# Nanobody variants against dynein light chain roadblock

This site on dynein light chain roadblock poses a problem of mixed chemistry: a binder has to cover exposed nonpolar side chains while accommodating the amides and charges around them. The binder here is a nanobody (VHH). All structures and outcomes are computed predictions, untested by experiment.

Target sequence: MAEVEETLKRIQSQNGVQGIIIVNTEGIPIKTTLDNASTVQYAGLIHQLVMKARSTVRDIDPQNDLTFLRVRSKKNEIMIAPDKDYFLIVIQNPSD

Starting nanobody: QVQLVESGGGLVQAGGSLRLSCAASGRNFIIVADAWFRRAPGKEREFVAAIILDDGVEYYTDSVKGRFTISRDHAKNTVSLQMNSLRPEDTAVYYCAAHRYDETTGKWRTSWGQGTRVTVSA

Predicted starting complex, target first:
């Protein structure tokens, strides 16, 4: 818990960060800086996306594993960093 | 090791209520979050609700917000889901889950119950 809180504080200080969500490997939201409805929406949808991305990486090369996923859209960029026990999701302004 | 056992499922008419319970047993673990998921026939398992133990924050999927309430009884080591104003689309097998720290291995794990069936008739 302390390590998670420290990581959240460090990322939240960066320019352009709109929100941060920490989700466990099953999609349970653990920590968030967004409202509860947005948190549940992001956690569920991103969890599904990450699971598929991870399986794709492993199907191509079973000795490989997903380490980072970035989804850029018109309105934002979503950065997803899987850690061994959870996913860190950062929503930020569109990258320049 | 953690074992989770759900109870409280059954058949109920639309508009009715059910209370699900999930008892956690075992040793060498610290639970940090409890959650309920459900799987309707022909669909993937979906998140329903969670409660975070250290600050008590509750999360709900939109379709159940205002109707379902998650709660935890620390003395009995149980988590409950009070389901009110039930609708036929709430019909599913409901699973409890515990996100926990395994003190023996030093790893974070999720444990699942076997599921309890809820059927809501029109």
């Amino acid at each position: 818990m302390a390590e998670v809180e420290e990581t959240l504080k460090r990322i939240q200080s960066q320019n352009g960060v709109q929100g941060i969500i920490i989700v466990n490997t099953e999609g349970i939201p653990i920590k968030t800086t967004l409202d509860n409805a947005s948190t549940v929406q992001y956690a569920g949808l991103i969890h599904q996306l990450v699971m598929k991305a991870r399986s794709t990486v492993r199907d191509i090369d079973p000795q490989n594993d997903l380490t980072f996923l970035r989804v850029r859209s018109k309105k934002n960029e979503i950065m997803i960093a899987p850690d061994k026990d959870y996913f860190l999701i950062v929503i930020q302004n569109p990258s320049d | 090791q953690v074992q989770l056992v759900e109870s409280g499922g059954g058949l109920v008419q639309a508009g009715g209520s059910l209370r699900l319970s999930c008892a956690a047993s075992g040793r060498n673990f610290i639970i940090v979050a409890d959650a309920w998921f459900r799987r309707a026939p022909g669909k993937e398992r979906e998140f329903v609700a969670a409660i975070i133990l250290d600050d008590g924050v509750e999360y709900y999927t939109d379709s159940v917000k205002g109707r379902f309430t998650i709660s935890r009884d620390h003395a009995k080591n149980t988590v409950s889901l009070q389901m009110n104003s039930l609708r036929p689309e709430d019909t599913a097998v409901y699973y409890c889950a515990a996100h926990r720290y395994d003190e023996t291995t030093g790893k974070w794990r999720t444990s699942w119950g076997q599921g309890t069936r809820v059927t809501v008739s029109a």

Numbering is sequential along each chain and follows no antibody scheme. At the start, the binder's A35, F37 and F47 cover target I28, P29 and V40. CDR2 reaches target K31 and the helix bearing N36, while CDR3 meets target N24, E26, I30 and D85. Each candidate is made from the working design, the best so far, and compared with it.

Candidate 1. H99T changes a CDR3 histidine that hydrogen-bonds to target N24 and rests against N24 and I30. If the binder is given H99T, it is predicted to bind the target worse. No reliable pose emerges, but threonine is probably too short to make both contacts.

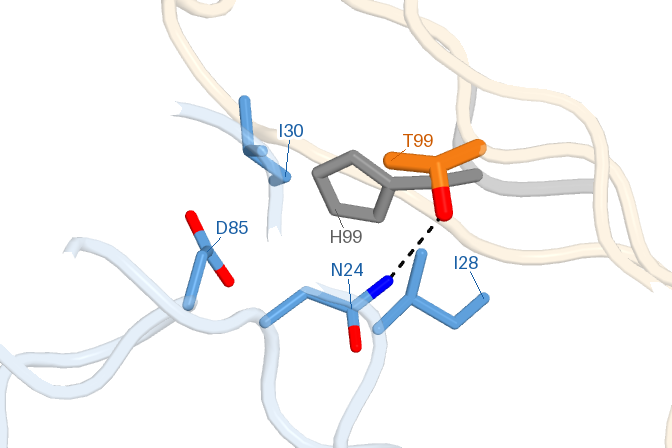
H99T beside target N24, I28, I30 and D85, with the old side chain gray, the new one orange and target residues blue. Throughout, dashed lines are the polar contacts of just the one model drawn; the description keeps to bonds found in a majority of the models.

Candidate 2. L53W enlarges a CDR2 leucine that has no consistent target contact. Compared with the working design, it produces roughly equivalent predicted binding, and leucine stays. Tryptophan finds no partner either, suggesting that its extra surface lies outside the interface.

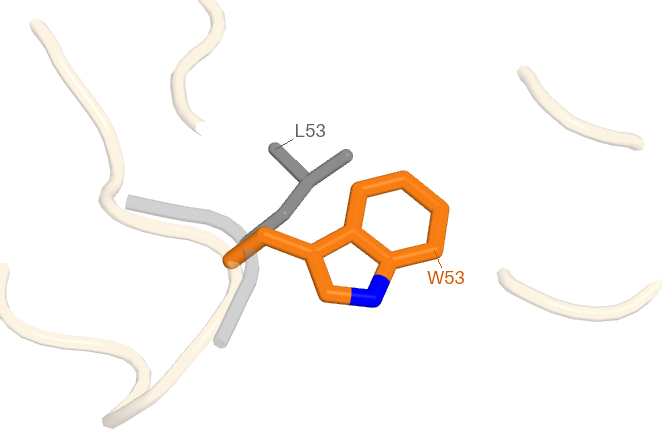
L53W, with no target residue near enough to draw.

Candidate 3. A33G removes a CDR1 methyl group that grazes target I28 and I30. The expected effect on affinity is strongly detrimental. The variant cannot be placed with confidence, and such light contacts hardly explain the loss. Glycine may make the loop too flexible.

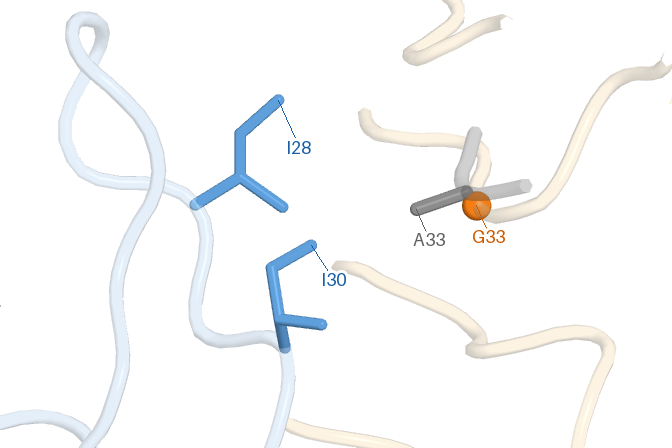
A33G beside target I28 and I30.

Candidate 4. E58H replaces a CDR2 glutamate that has a backbone hydrogen bond with target N36. Swapping in histidine is predicted to leave a weaker binder. Its pose is uncertain, and a backbone bond does not readily explain a side-chain preference.

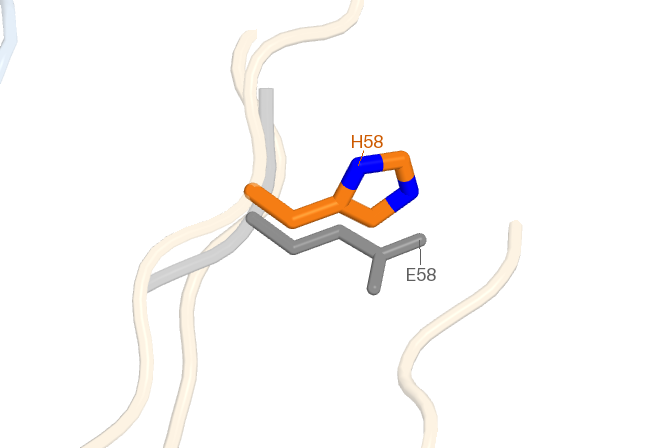
E58H, shown without target residues because none is close enough.

Candidate 5. A33W and H99Y enlarge two residues: the alanine lightly touching target I28 and I30, and the histidine bonded to target N24. Given both changes, the binder is expected to bind far worse. No dependable pose results. Crowding near target I30 is plausible, though neither change is tested alone.

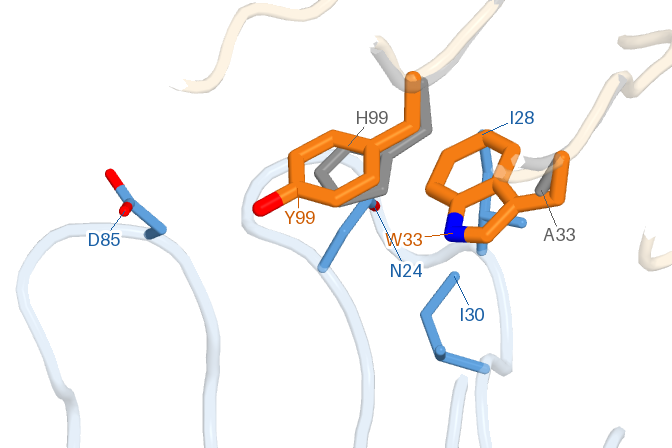
H99Y and A33W laid onto the earlier design's pose, with target N24, I28, I30 and D85.

Candidate 6. Y59D replaces a CDR2 tyrosine that lies across target P29, T32, N36, T39 and V40. Relative to the working design, it produces looser predicted binding. The new contacts are unresolved, but a small, charged aspartate probably cannot cover this uncharged patch as the ring does.

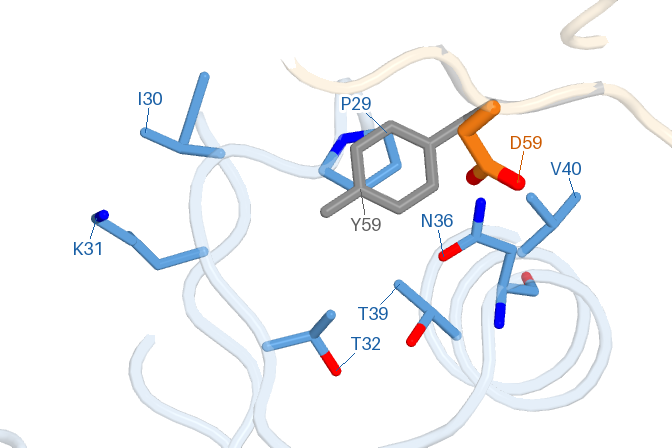
Y59D laid onto the earlier design's pose, with target P29, I30, K31, T32, N36, T39 and V40.

Candidate 7. D55E lengthens the CDR2 aspartate that forms a salt bridge with target K31. The modelled effect on affinity is strongly detrimental, and no clear pose remains. Since the charge is unchanged, aspartate's shorter reach or its influence on loop shape may be what matters.

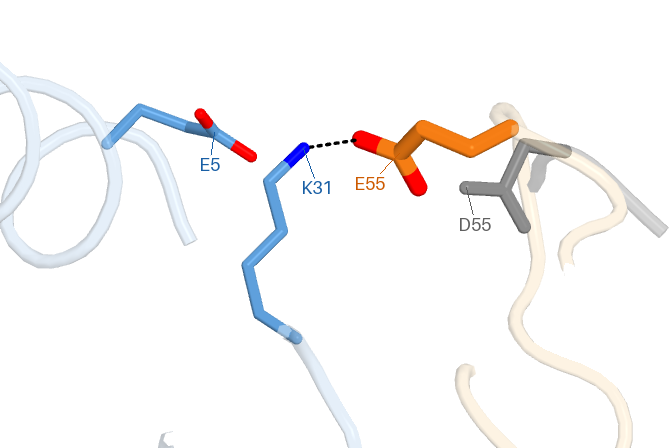
D55E beside target E5 and K31.

Candidate 8. D54Y changes the neighboring aspartate, which only brushes target M1. Swapping in tyrosine is expected to leave a weaker binder. Without a trustworthy pose the cause is open, but added bulk or the loss of negative charge near target K31 could contribute.

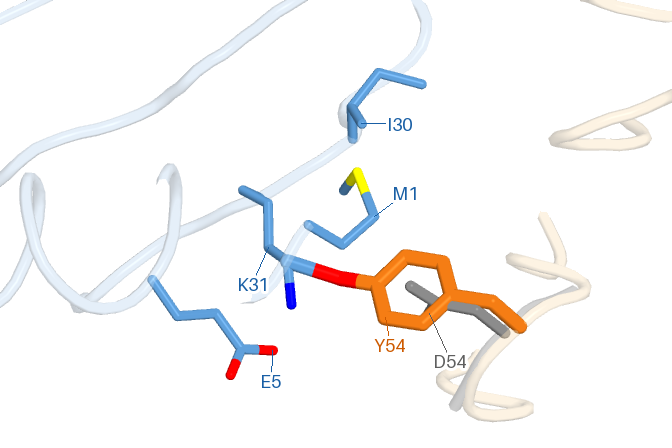
D54Y beside target M1, E5, I30 and K31.

Candidate 9. K107R changes a CDR3 lysine that makes no lasting target contact. Given K107R, the binder is predicted to bind better, and this becomes the working design. R107 forms a salt bridge with target D85, and binder W108 gains a backbone hydrogen bond to the same residue. Arginine's longer reach and broad guanidinium group probably engage the carboxylate more readily and steady the loop.

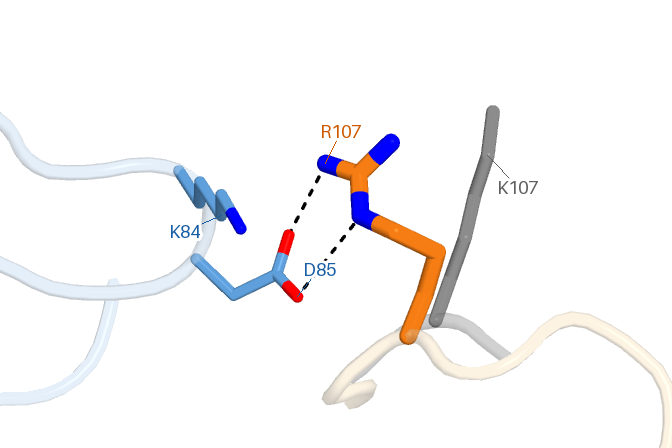
K107R beside target K84 and D85.

Candidate 10. A33W and W108I change the alanine bordering target I28 and I30, and the CDR3 tryptophan that leans on target D85 and shares a backbone hydrogen bond with it. Against the working design, the pair produces much looser predicted binding, with no settled pose. A33W also appears in candidate 5, which makes it a suspect, but W108I may contribute.

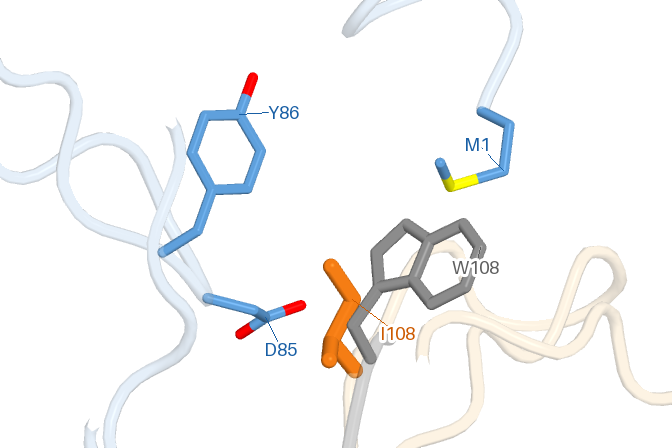
W108I laid onto the earlier design's pose, with target M1, D85 and Y86.

Candidate 11. I52Y replaces a CDR2 isoleucine in slight contact with target P29 and I30. The computed effect on affinity is strongly detrimental. The resulting interface is uncertain, though the space beside those residues may be too tight for a ring.

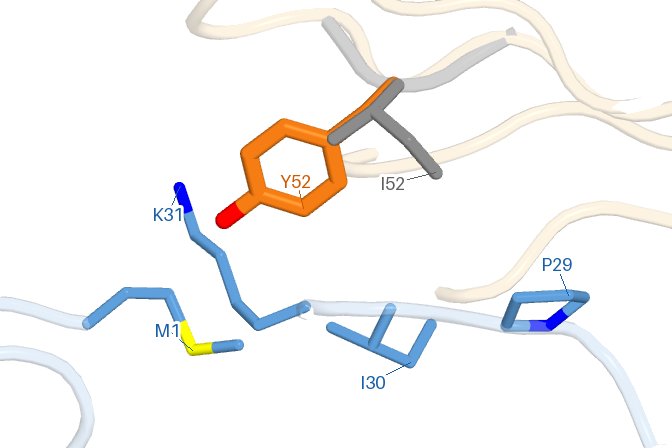
I52Y beside target M1, P29, I30 and K31.

Candidate 12. V57Y and R107N replace a CDR2 valine that skims target N36 and the arginine paired with target D85. Swapping in both is predicted to leave a much weaker binder, with no reliable placement. Neutral asparagine cannot keep the salt bridge, but its effect cannot be separated from the tyrosine's.

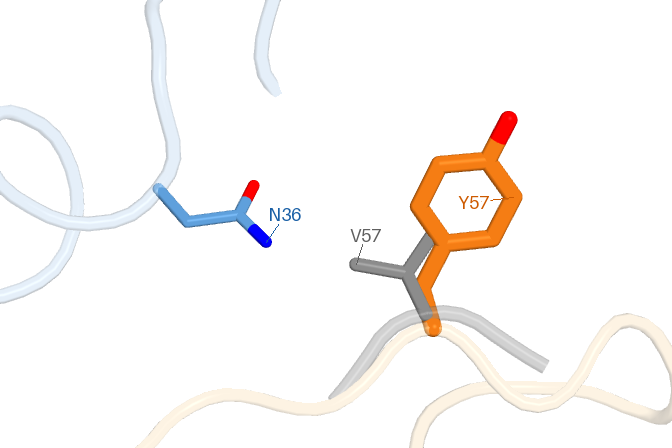
V57Y laid onto the earlier design's pose, with target N36.

Candidate 13. I52W puts tryptophan in place of the isoleucine at the edge of target P29 and I30. If the binder is given I52W, it is predicted to bind far worse. The pose is again undetermined. Together with I52Y, this suggests that a light contact need not mean spare room.

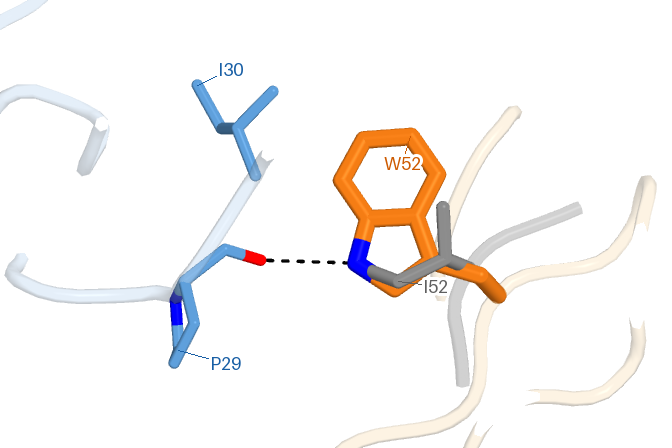
I52W beside target P29 and I30.

Candidate 14. I30S and D34M change two of the binder's CDR1 residues, neither in steady contact with the target. Compared with the working design, they produce tighter predicted binding, and both are carried forward. Neither new residue engages the target, and a salt bridge between binder D54 and target K31 is lost, so contacts do not explain the gain. One or both changes may favor a suitable loop conformation.

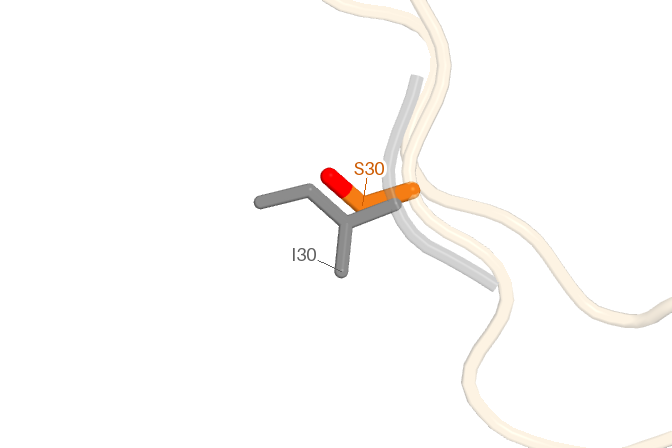
Binder change I30S, with no target residue within drawing range.

Candidate 15. Y59Q replaces the tyrosine spanning target P29, T32, N36, T39 and V40. The expected effect on affinity is strongly detrimental, and the new contacts cannot be assigned. Glutamine is neutral, so the missing aromatic ring is the likeliest cause shared with Y59D.

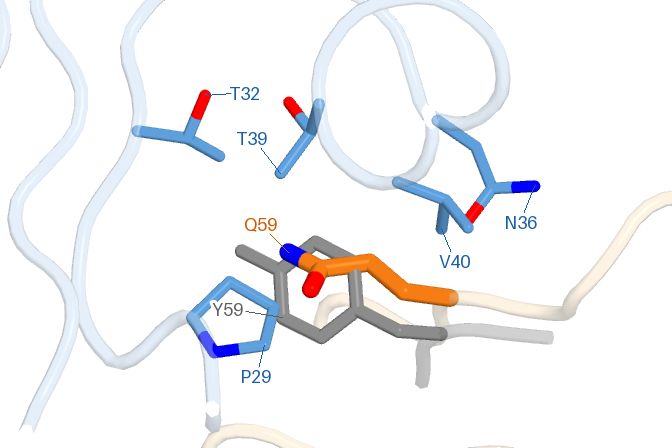
Y59Q beside target P29, T32, N36, T39 and V40.

Candidate 16. R109I changes a CDR3 arginine that only just reaches target D85. Swapping in isoleucine is predicted to leave an about equally good binder, and arginine is retained. I109 has no persistent target contact, which suggests that the charge here adds little.

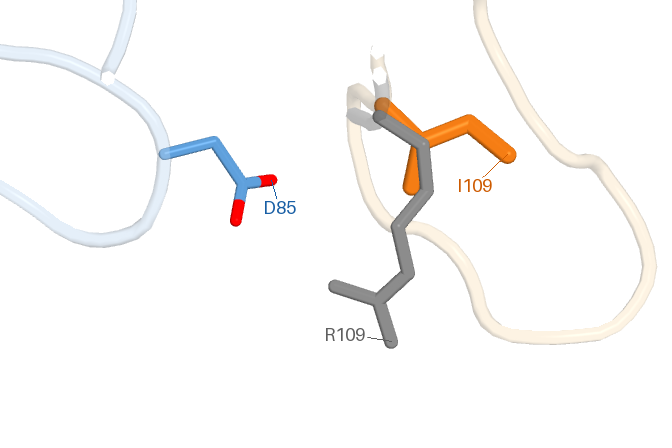
R109I beside target D85.

Candidate 17. W108Y changes the tryptophan that now rests against target M1, D85 and Y86, with a backbone hydrogen bond to D85. Given W108Y, the binder is expected to bind better, and the change is kept. Y108 preserves the bond and the packing at target D85 but drops the other two contacts. The contacts alone do not account for the gain, though the smaller ring may fit more easily.

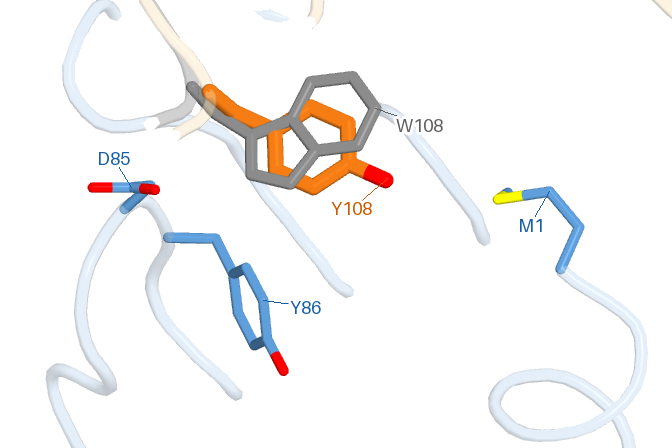
W108Y beside target M1, D85 and Y86.

The best design overall is candidate 17, which carries I30S, D34M, K107R and W108Y. It is predicted to bind far better than the start, and its interface is modelled with confidence.

Final nanobody: QVQLVESGGGLVQAGGSLRLSCAASGRNFSIVAMAWFRRAPGKEREFVAAIILDDGVEYYTDSVKGRFTISRDHAKNTVSLQMNSLRPEDTAVYYCAAHRYDETTGRYRTSWGQGTRVTVSA

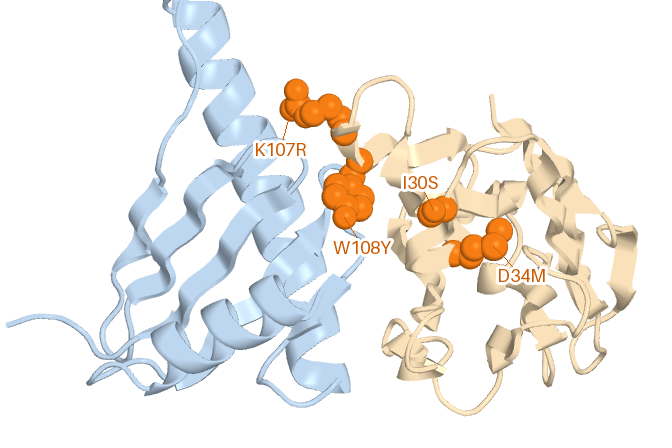
The final complex, with the target pale blue, the binder pale orange and side chains that differ from the start as orange spheres.

The predictions favor a binder that covers the nonpolar center of this site, with A35 and F37 on target I28, F47 on target P29 and V40, and an aromatic Y59 reaching from target P29 to the helix. Near target I30, they favor a small alanine at binder position 33 and an aliphatic isoleucine at 52.

Around that center, they favor polar partners of the right length. Binder H99 and T110 hydrogen-bond to target N24, the short D55 pairs with target K31, and framework R45 and W112 meet target E26. For target D85, they favor arginine at binder position 107 with tyrosine at 108. Binder S30 and M34 are favored as a pair, while 53 and 109 tolerate the changes tried.

The predictions argue against large rings at binder position 52, glycine and possibly tryptophan at 33, shortening H99, lengthening D55 or removing the ring at 59. They also prefer the acidic D54 and E58 to the ring-bearing replacements tried.